# Side-chain requirements of a minibinder against a DUF3783 protein

The target was a DUF3783 domain-containing protein from Bacillota.

Target sequence: MAQIILTFGLGKEKIKVVRSIAQKNRIQIKEISRKDYNQKLGAIAGIQGFAKEKVIYNGPDFPLEMIVFSGIDSAQIDSFLADYKQTGAQTVPLKAIITPQNIFWTVEALFKELWKEHLHFLPE

Starting binder sequence: ESLFERYMEKKLRKKGLSVPPMTKEEKKRFKEYAYRVIKIYKEEGDEKGLEEFLKQFGPYLLID

Co-folded model of the target and the binder:
């Protein structure tokens, strides 16, 4: 099981930044296309005991960019976030790690949950 | 929620990471899954895979 950064819907400039930082730190990066948004996080992260479904996602796109960290410890996340900030690139709005809870969720379900939390942090 | 879950939530939330709390049912589901994975790694003799899985998820197996 590898250390991996999963990206979802990042624009060209942000993906270049993430890829550069991942390569610098020897962390695997995988861009997840919309066709896989019905897949469980465990499957797209390559975690034991998960298989990809054969059916592709046909639902709507999601309006926000997302990054998911798998197998990456707190210090590595701190380093990644610091390096990202140093570049001056706009913040990726949705971020999570793979947890015992969300490992069973589809990408679509994770987007919906993080979107709700994103709105929760907005000023009144 | 356990002290470990509260600690992890605070630590990761400071980094802007979402870490929602788990229900008792979700914790049980994960434990059952994780012990099956551990059994598979042991039966296959995949020591590296087991070490990496436990590094990522081991702390969660000790919570109620």
């Amino acid at each position: 099981m590898a250390q991996i950064i999963l990206t979802f819907g990042l624009g060209k400039e942000k993906i270049k930044v993430v890829r550069s930082i991942a390569q610098k730190n020897r962390i695997q990066i995988k861009e997840i296309s919309r066709k896989d948004y019905n897949q469980k996080l465990g499957a797209i992260a390559g975690i034991q005991g998960f298989a990809k479904e054969k059916v592709i996602y046909n639902g709507p796109d999601f309006p926000l960019e997302m990054i998911v960290f798998s197998g990456i410890d707190s210090a590595q996340i701190d380093s990644f976030l610091a390096d990202y900030k140093q570049t001056g690139a706009q913040t990726v709005p949705l971020k999570a790690i793979i947890t015992p809870q969300n490992i069973f969720w589809t990408v679509e379900a994770l987007f919906k949950e993080l979107w709700k939390e994103h709105l929760h942090f907005l000023p009144e | 929620e356990s002290l470990f879950e509260r600690y992890m939530e605070k630590k990761l939330r400071k980094k802007g990471l979402s870490v929602p709390p788990m229900t008792k049912e979700e914790k049980k589901r994960f434990k059952e899954y994780a012990y099956r994975v551990i059994k598979i790694y042991k039966e296959e003799g995949d020591e590296k895979g087991l070490e990496e899985f436990l590094k990522q998820f081991g702390p969660y197996l000790l919570i109620d």

All structures and binding outcomes described here were computed, and none was tested by experiment.

## 1. F53R

The mutation F53R, in helix 3 of the binder, gave a much lower predicted affinity than the starting sequence. F53 had only grazed target M1 and I47, yet the arginine variant could not be placed reliably on the target. Such light contact does not explain the loss, so the ring may instead have supported the binder's own fold. The starting sequence remained the working design.

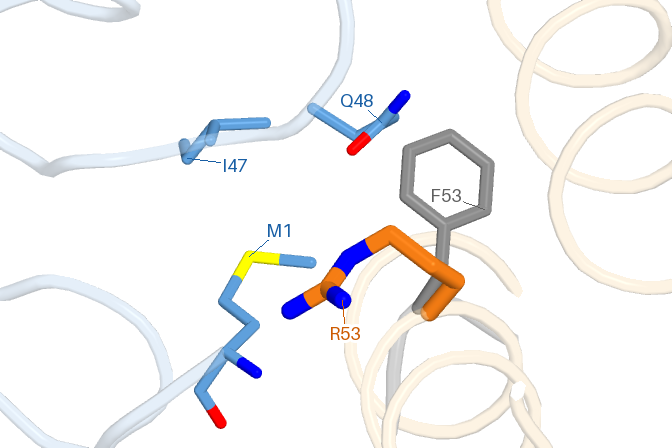
F53R is overlaid on the earlier pose, with the old side chain in gray, the new one in orange and target M1, I47 and Q48 in blue. In every panel, a dashed line is a polar contact in that particular model; the text follows the consensus of the predictions, so the two can differ.

## 2. E26T and F30L

Predicted affinity was lower when helix 2 carried E26T and F30L, and neither was kept. Binder E26 had formed a hydrogen bond with target Q101, while F30 had rested against target P100, I103 and F104. No dependable complex was obtained for the variant. Threonine may have been too short to reach Q101, or leucine too small to cover the hydrophobic patch, but the two effects could not be separated.

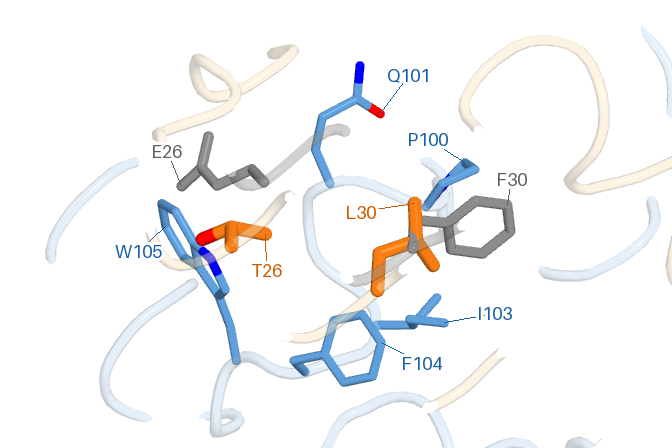
E26T and F30L are shown with target P100, Q101, I103, F104 and W105.

## 3. Y41V

Y41V, further along helix 2, was expected to reduce affinity and was set aside. The tyrosine had lain against target Q48, whereas valine left the binding mode uncertain. A short side chain that branches close to the backbone probably lacked the reach to cover this glutamine.

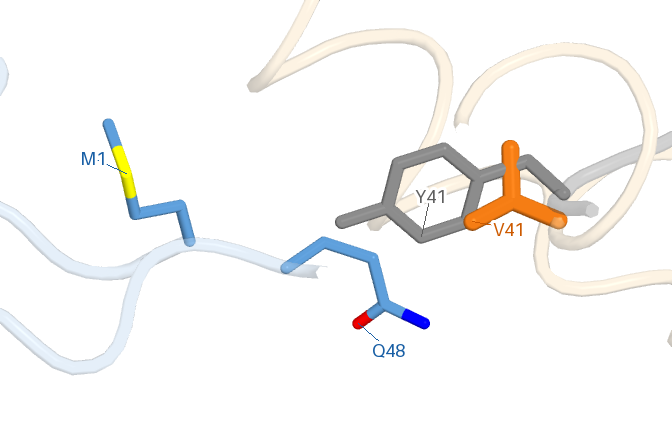
Y41V appears beside target M1 and Q48.

## 4. F57V and Y60I

Together, F57V and Y60I in helix 3 lowered predicted affinity. In the working design, F57 contacted target I47, I98, P100 and I103, and binder Y60 also leaned on P100. The variant had no well-defined placement. Aromatic faces stack favorably against proline, so replacing both rings with smaller branched groups plausibly uncovered P100, although the share of each mutation was unknown.

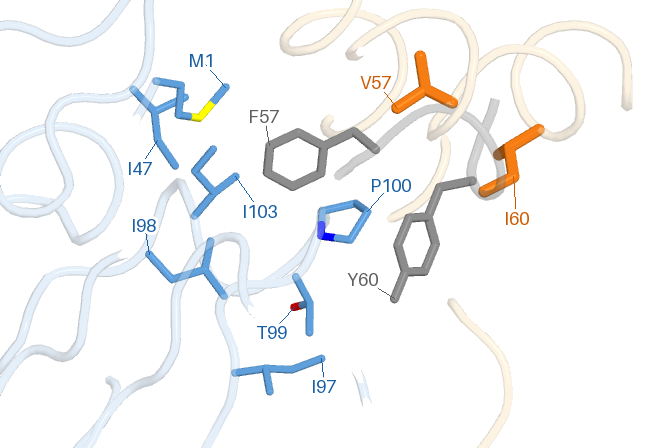
F57V and Y60I are superimposed on the earlier pose, near target M1, I47, I97, I98, T99, P100 and I103.

## 5. Y33G

The helix 2 variant Y33G had a lower predicted affinity than the working design. Y33 had made a hydrogen bond to the backbone of target Q48 and had nestled against target F50 and F104. Glycine offers no side chain for either role and tends to destabilize helices, which may explain why the complex could no longer be modelled with confidence.

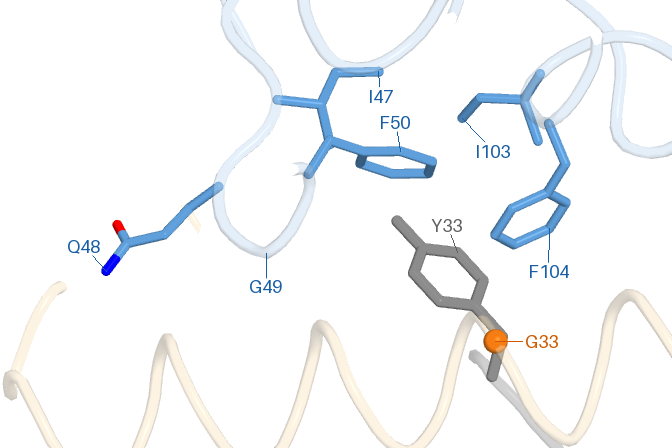
Y33G is drawn with target I47, Q48, G49, F50, I103 and F104.

## 6. F53N

F53N in helix 3 was expected to reduce affinity, though less severely than F53R. The phenylalanine's marginal contact with target M1 and I47 again gave way to an uncertain binding mode. Since both a charged and a neutral polar residue were unfavorable, the position appeared to need hydrophobic bulk. The starting sequence was still the working design.

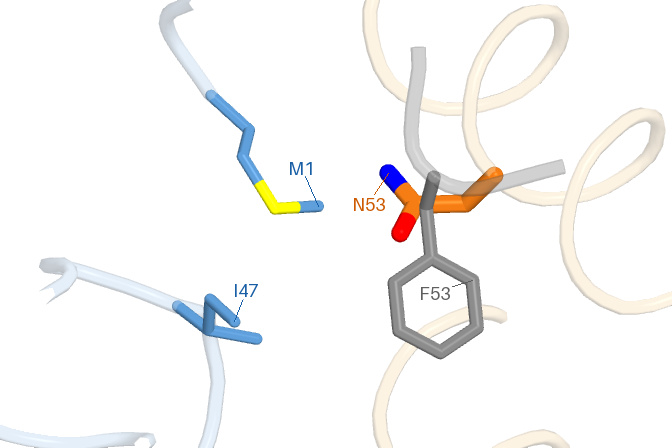
F53N is laid over the earlier pose beside target M1 and I47.

## 7. P20K and V37T

Predicted affinity was much higher with P20K, in the loop between helices 1 and 2, and V37T, in helix 2. Proline had scarcely reached target Q101, whereas lysine lay against target E113 and formed a salt bridge with it. T37 contacted target Q48 as valine had. Elsewhere, binder K15 lost contact with target L81, and binder Y33 with target I103.

The new charge pair was the likelier source of the gain, although this variant alone did not isolate it. Both mutations entered the working design.

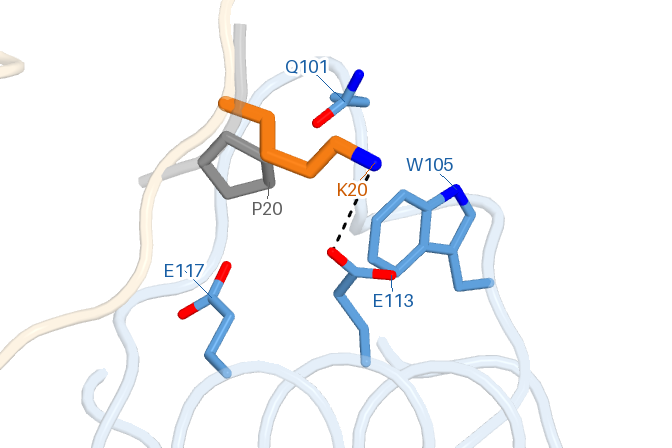
P20K is shown among target Q101, W105, E113 and E117.

## 8. K11I and K20T

Combining K11I in helix 1 with K20T in the loop made predicted affinity much lower, and both lysines were retained. Binder K11 had only brushed target S74, but K20 had supplied the salt bridge to target E113. The variant yielded no trustworthy complex. A short, neutral threonine cannot replace that charge pair, which offered a likely explanation without excluding a cost from K11I.

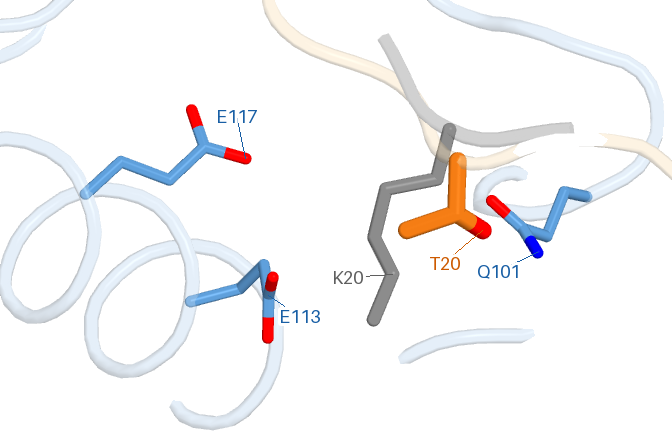
K20T is mapped onto the earlier pose with target Q101, E113 and E117.

## 9. E52A

E52A in helix 3 was expected to enhance affinity and was carried forward. In the working design, the glutamate had made only glancing contact with target M1 and A2, while alanine settled against M1. The gain came even though binder Q56 lost its hydrogen bond to target S70 and binder F57 its contact with target I47. Alanine favors helices and may have suited the nonpolar methionine better than a carboxylate did.

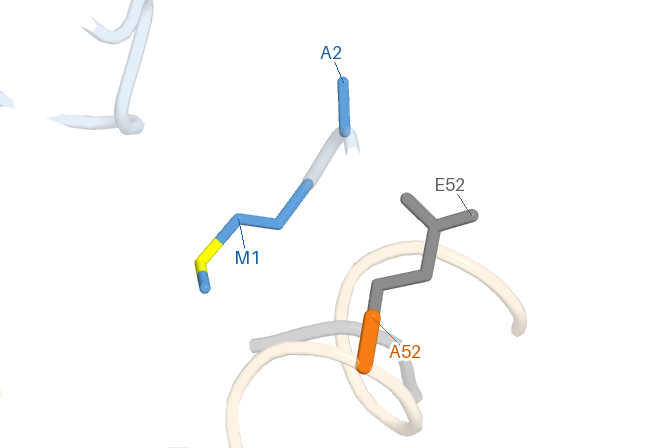
E52A is seen next to target M1 and A2.

## 10. F53R

Introduced into the updated working design, F53R again produced a much lower predicted affinity. F53 now had just a faint contact with target M1, and the variant could not be positioned reliably. The intervening mutations had not relieved the need for this residue, consistent with a structural role that a charged side chain could not fill.

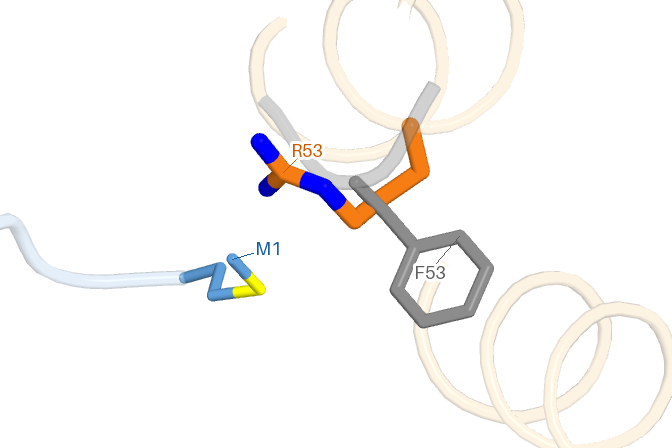
F53R is overlaid on the earlier pose near target M1.

## 11. Y33D

Y33D in helix 2 was expected to reduce affinity greatly. The tyrosine had still linked the backbone of target Q48 with the rings of target F50 and F104, and no credible complex emerged with aspartate. Its short, charged side chain would be a poor match for that aromatic surface. Taken with Y33G, the result suggested that the site needed a large ring, and Y33 was kept.

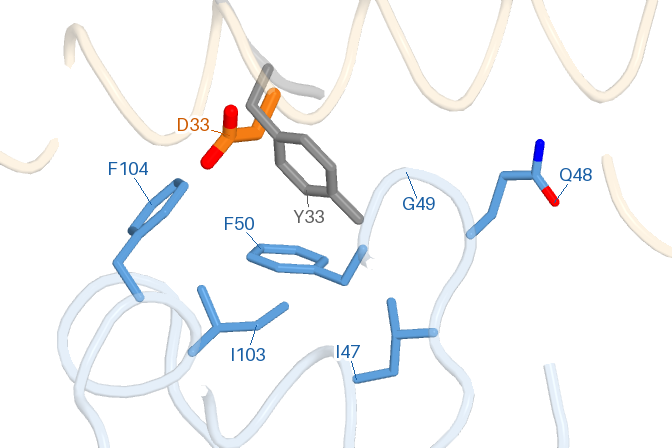
Y33D is placed on the earlier pose with target I47, Q48, G49, F50, I103 and F104.

## 12. T37V

Reverting the helix 2 threonine with T37V left predicted affinity about the same, so T37 stayed. Either residue lay against target Q48. Binder Y33 regained target I103, binder F57 regained target I47, and the hydrogen bond from binder Q56 to target S70 returned, all without evident benefit. This indifference at position 37 pointed to P20K as the main contributor in variant 7.

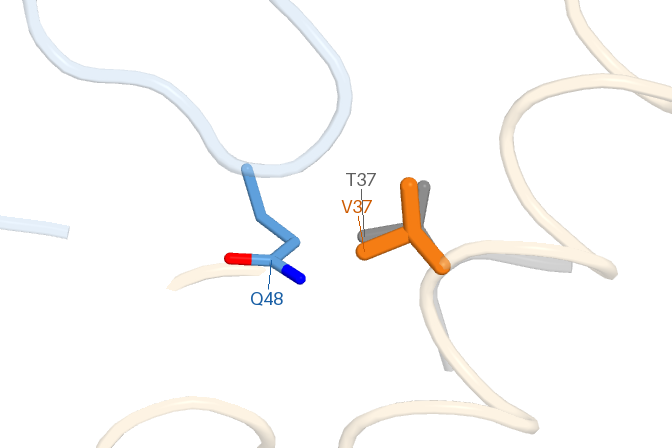
T37V is displayed alongside target Q48.

## 13. S18Y and K20V

A much lower predicted affinity followed the loop mutations S18Y and K20V, which were discarded. Binder S18 had paired its backbone with that of target K95, touched target L114 and hydrogen-bonded to target E117. Binder K20 had contacted target Q101 and bridged to E113. The variant's placement was unresolved. Tyrosine may have crowded a site fitted to serine, and valine could not keep the salt bridge; either might have been responsible.

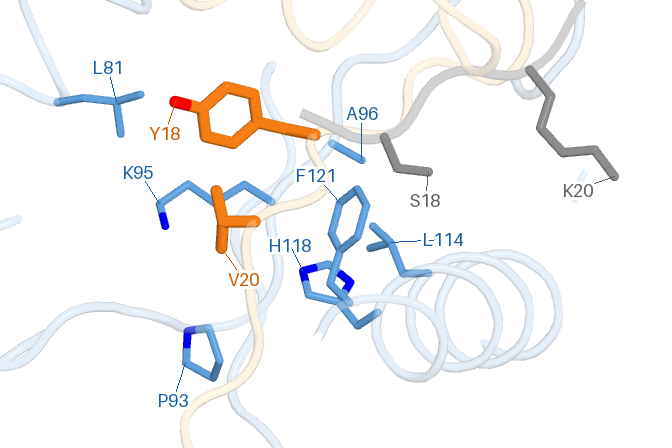
S18Y and K20V are shown with target L81, P93, K95, A96, L114, H118 and F121.

## 14. R29M and F53L

With R29M in helix 2 and F53L in helix 3, predicted affinity was far lower than that of the working design. Methionine preserved the arginine's contact with target F104, but leucine lost the slight contact with target M1, and binder S18 parted from target L114. These modest changes did not account for so large a loss. The other F53 variants cast suspicion on leucine, although R29M could also have contributed.

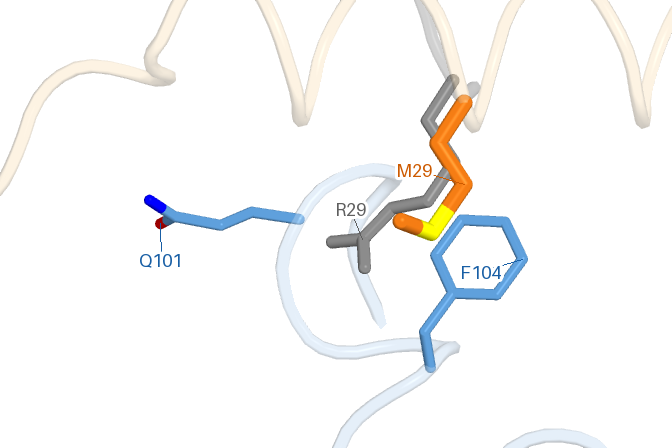
R29M appears with target Q101 and F104.

## 15. V19Y and K27L

V19Y in the loop and K27L in helix 2 together gave a higher predicted affinity, and both joined the working design. Valine had hardly met target E117, whereas the larger tyrosine rested on target T99. Position 27 made no persistent target contact with either residue, and binder S18 lost its contact with target L114. The added aromatic surface was a plausible cause, but leucine might also have helped by stabilizing the binder.

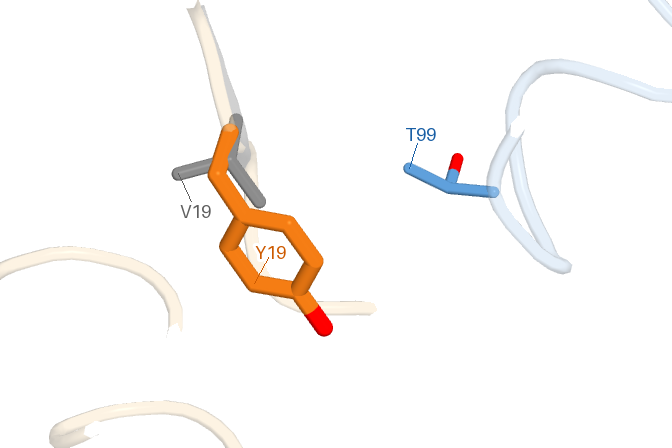
V19Y is drawn beside target T99.

## 16. R29W and F57W

The pair R29W in helix 2 and F57W in helix 3 was expected to reduce affinity sharply and was not adopted. W29 lost the arginine's contact with target F104 and found no steady replacement. W57 kept target P100 and I103 but exchanged M1 for I98 and T99. Binder F30 gained target I103, while a salt bridge between binder K55 and target D73 disappeared. Uncovering F104 or forcing in a larger ring at position 57 could each have outweighed the added contacts.

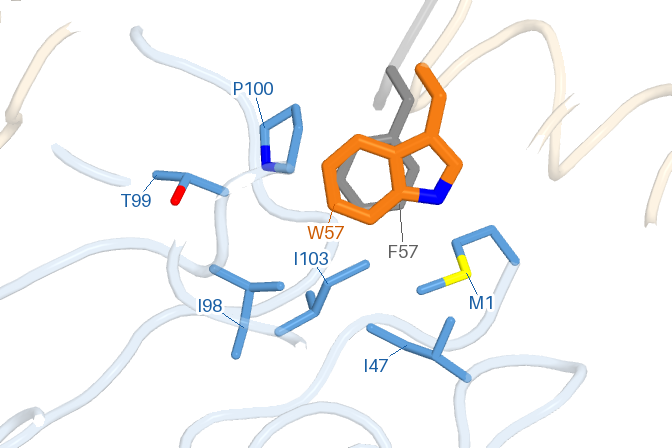
F57W is shown amid target M1, I47, I98, T99, P100 and I103.

## 17. F57I

On its own, F57I in helix 3 resulted in a much lower predicted affinity. Phenylalanine had spanned target M1, P100 and I103, whereas isoleucine held no stable contact with the target. The salt bridge from binder K55 to target D73 was also lost. Hydrophobicity alone thus seemed insufficient without the reach and flat shape of the ring, and F57 was retained.

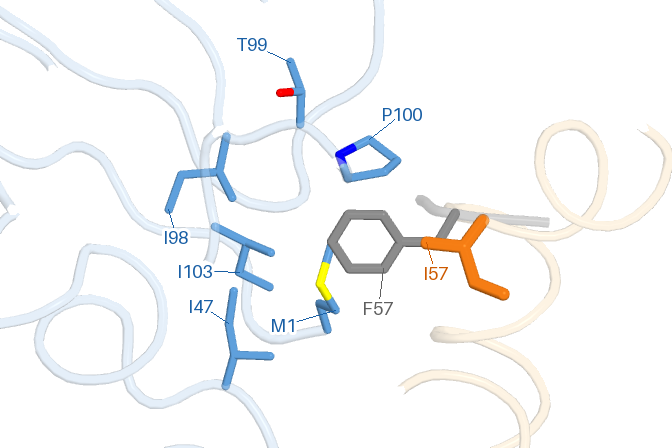
F57I is viewed with target M1, I47, I98, T99, P100 and I103.

## 18. L17K

Predicted affinity was far lower for the loop mutation L17K, which was rejected. Leucine had occupied a largely hydrophobic site formed by target F69, I77, K95 and A96. Lysine made no lasting contact, and the binder shifted on the target. In helix 1, L12 left target I97, and K15 lost its hydrogen bond to target S74 and its salt bridge to D78. The cost of burying a charge probably dislodged an anchor that had also positioned the adjoining helix.

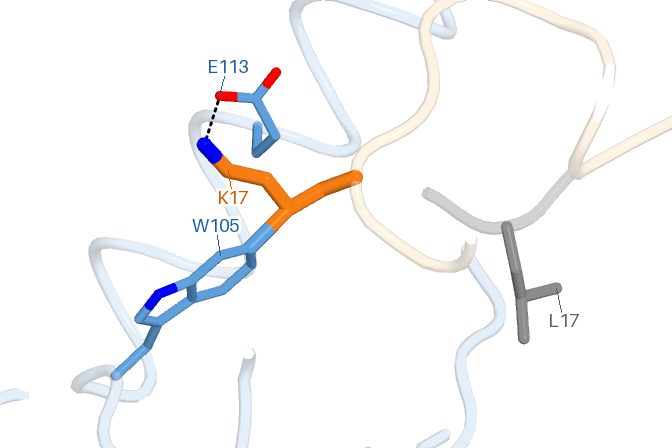
L17K is shown with target W105 and E113, with the old binder superimposed on the new pose.

## 19. K11S and Y41L

K11S in helix 1 and Y41L in helix 2 left predicted affinity essentially unchanged, and the working design stood. Serine skimmed target S74 as lysine had, and leucine preserved the contact with target Q48, perhaps because it reaches further than the valine of variant 3. Binder Q56 gained a hydrogen bond to target S70, and binder F57 a contact with target I47. The bridge from binder K55 to target D73 was lost, suggesting that it was dispensable or readily offset.

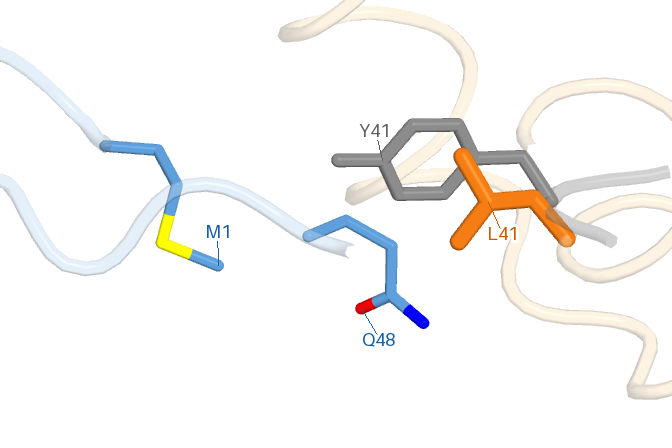
Y41L is pictured near target M1 and Q48.

## The final design and the preferences of the target

Variant 15 was the best design overall, with a much higher predicted affinity than the starting sequence. It carried V19Y, P20K, K27L, V37T and E52A.

Final binder sequence: ESLFERYMEKKLRKKGLSYKPMTKEELKRFKEYAYRTIKIYKEEGDEKGLEAFLKQFGPYLLID

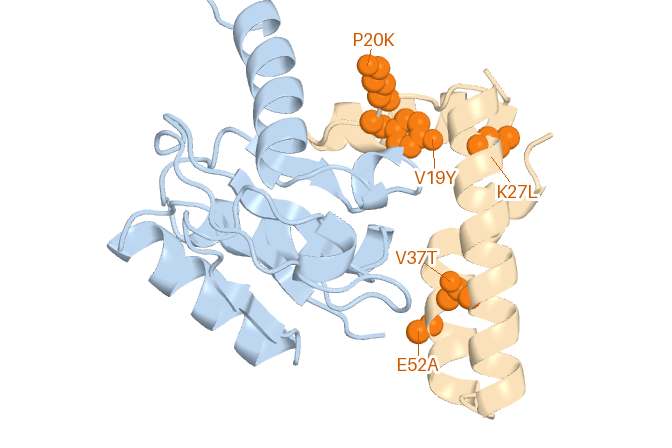
The whole final complex is shown with the target in pale blue, the binder in pale orange and the side chains that differ from the start as orange spheres.

In the binder's loop, the predictions favored a hydrophobic anchor, L17, at the site around target F69 and I77, with neighboring K15 paired to target D78. They also favored a small polar residue at position 18 near target K95 and E117, tyrosine at 19 against target T99, and lysine at 20, although these were only changed in paired mutations. The salt bridge from K20 to target E113 was not among the final model's contacts, so the basis of that preference remained tentative.

On the helices, the predictions favored aromatic side chains: Y33 against target F50 and F104, and F57 against target P100 and I103. Paired mutations gave weaker support to F30 and Y60 around target P100, E26 at target Q101 and R29 at target F104. F53 was preferred to every replacement despite its minimal target contact, and alanine was preferred to glutamate at position 52. Near target Q48, position 37 accepted valine or threonine, and position 41 appeared to accept tyrosine or leucine.

The changes to avoid, according to the predictions, were lysine in place of the L17 anchor, glycine or aspartate at position 33, polar or charged residues at 53, and smaller β-branched residues at 41 or 57. Extra bulk was no general remedy, since the paired tryptophans at 29 and 57 greatly lowered predicted affinity.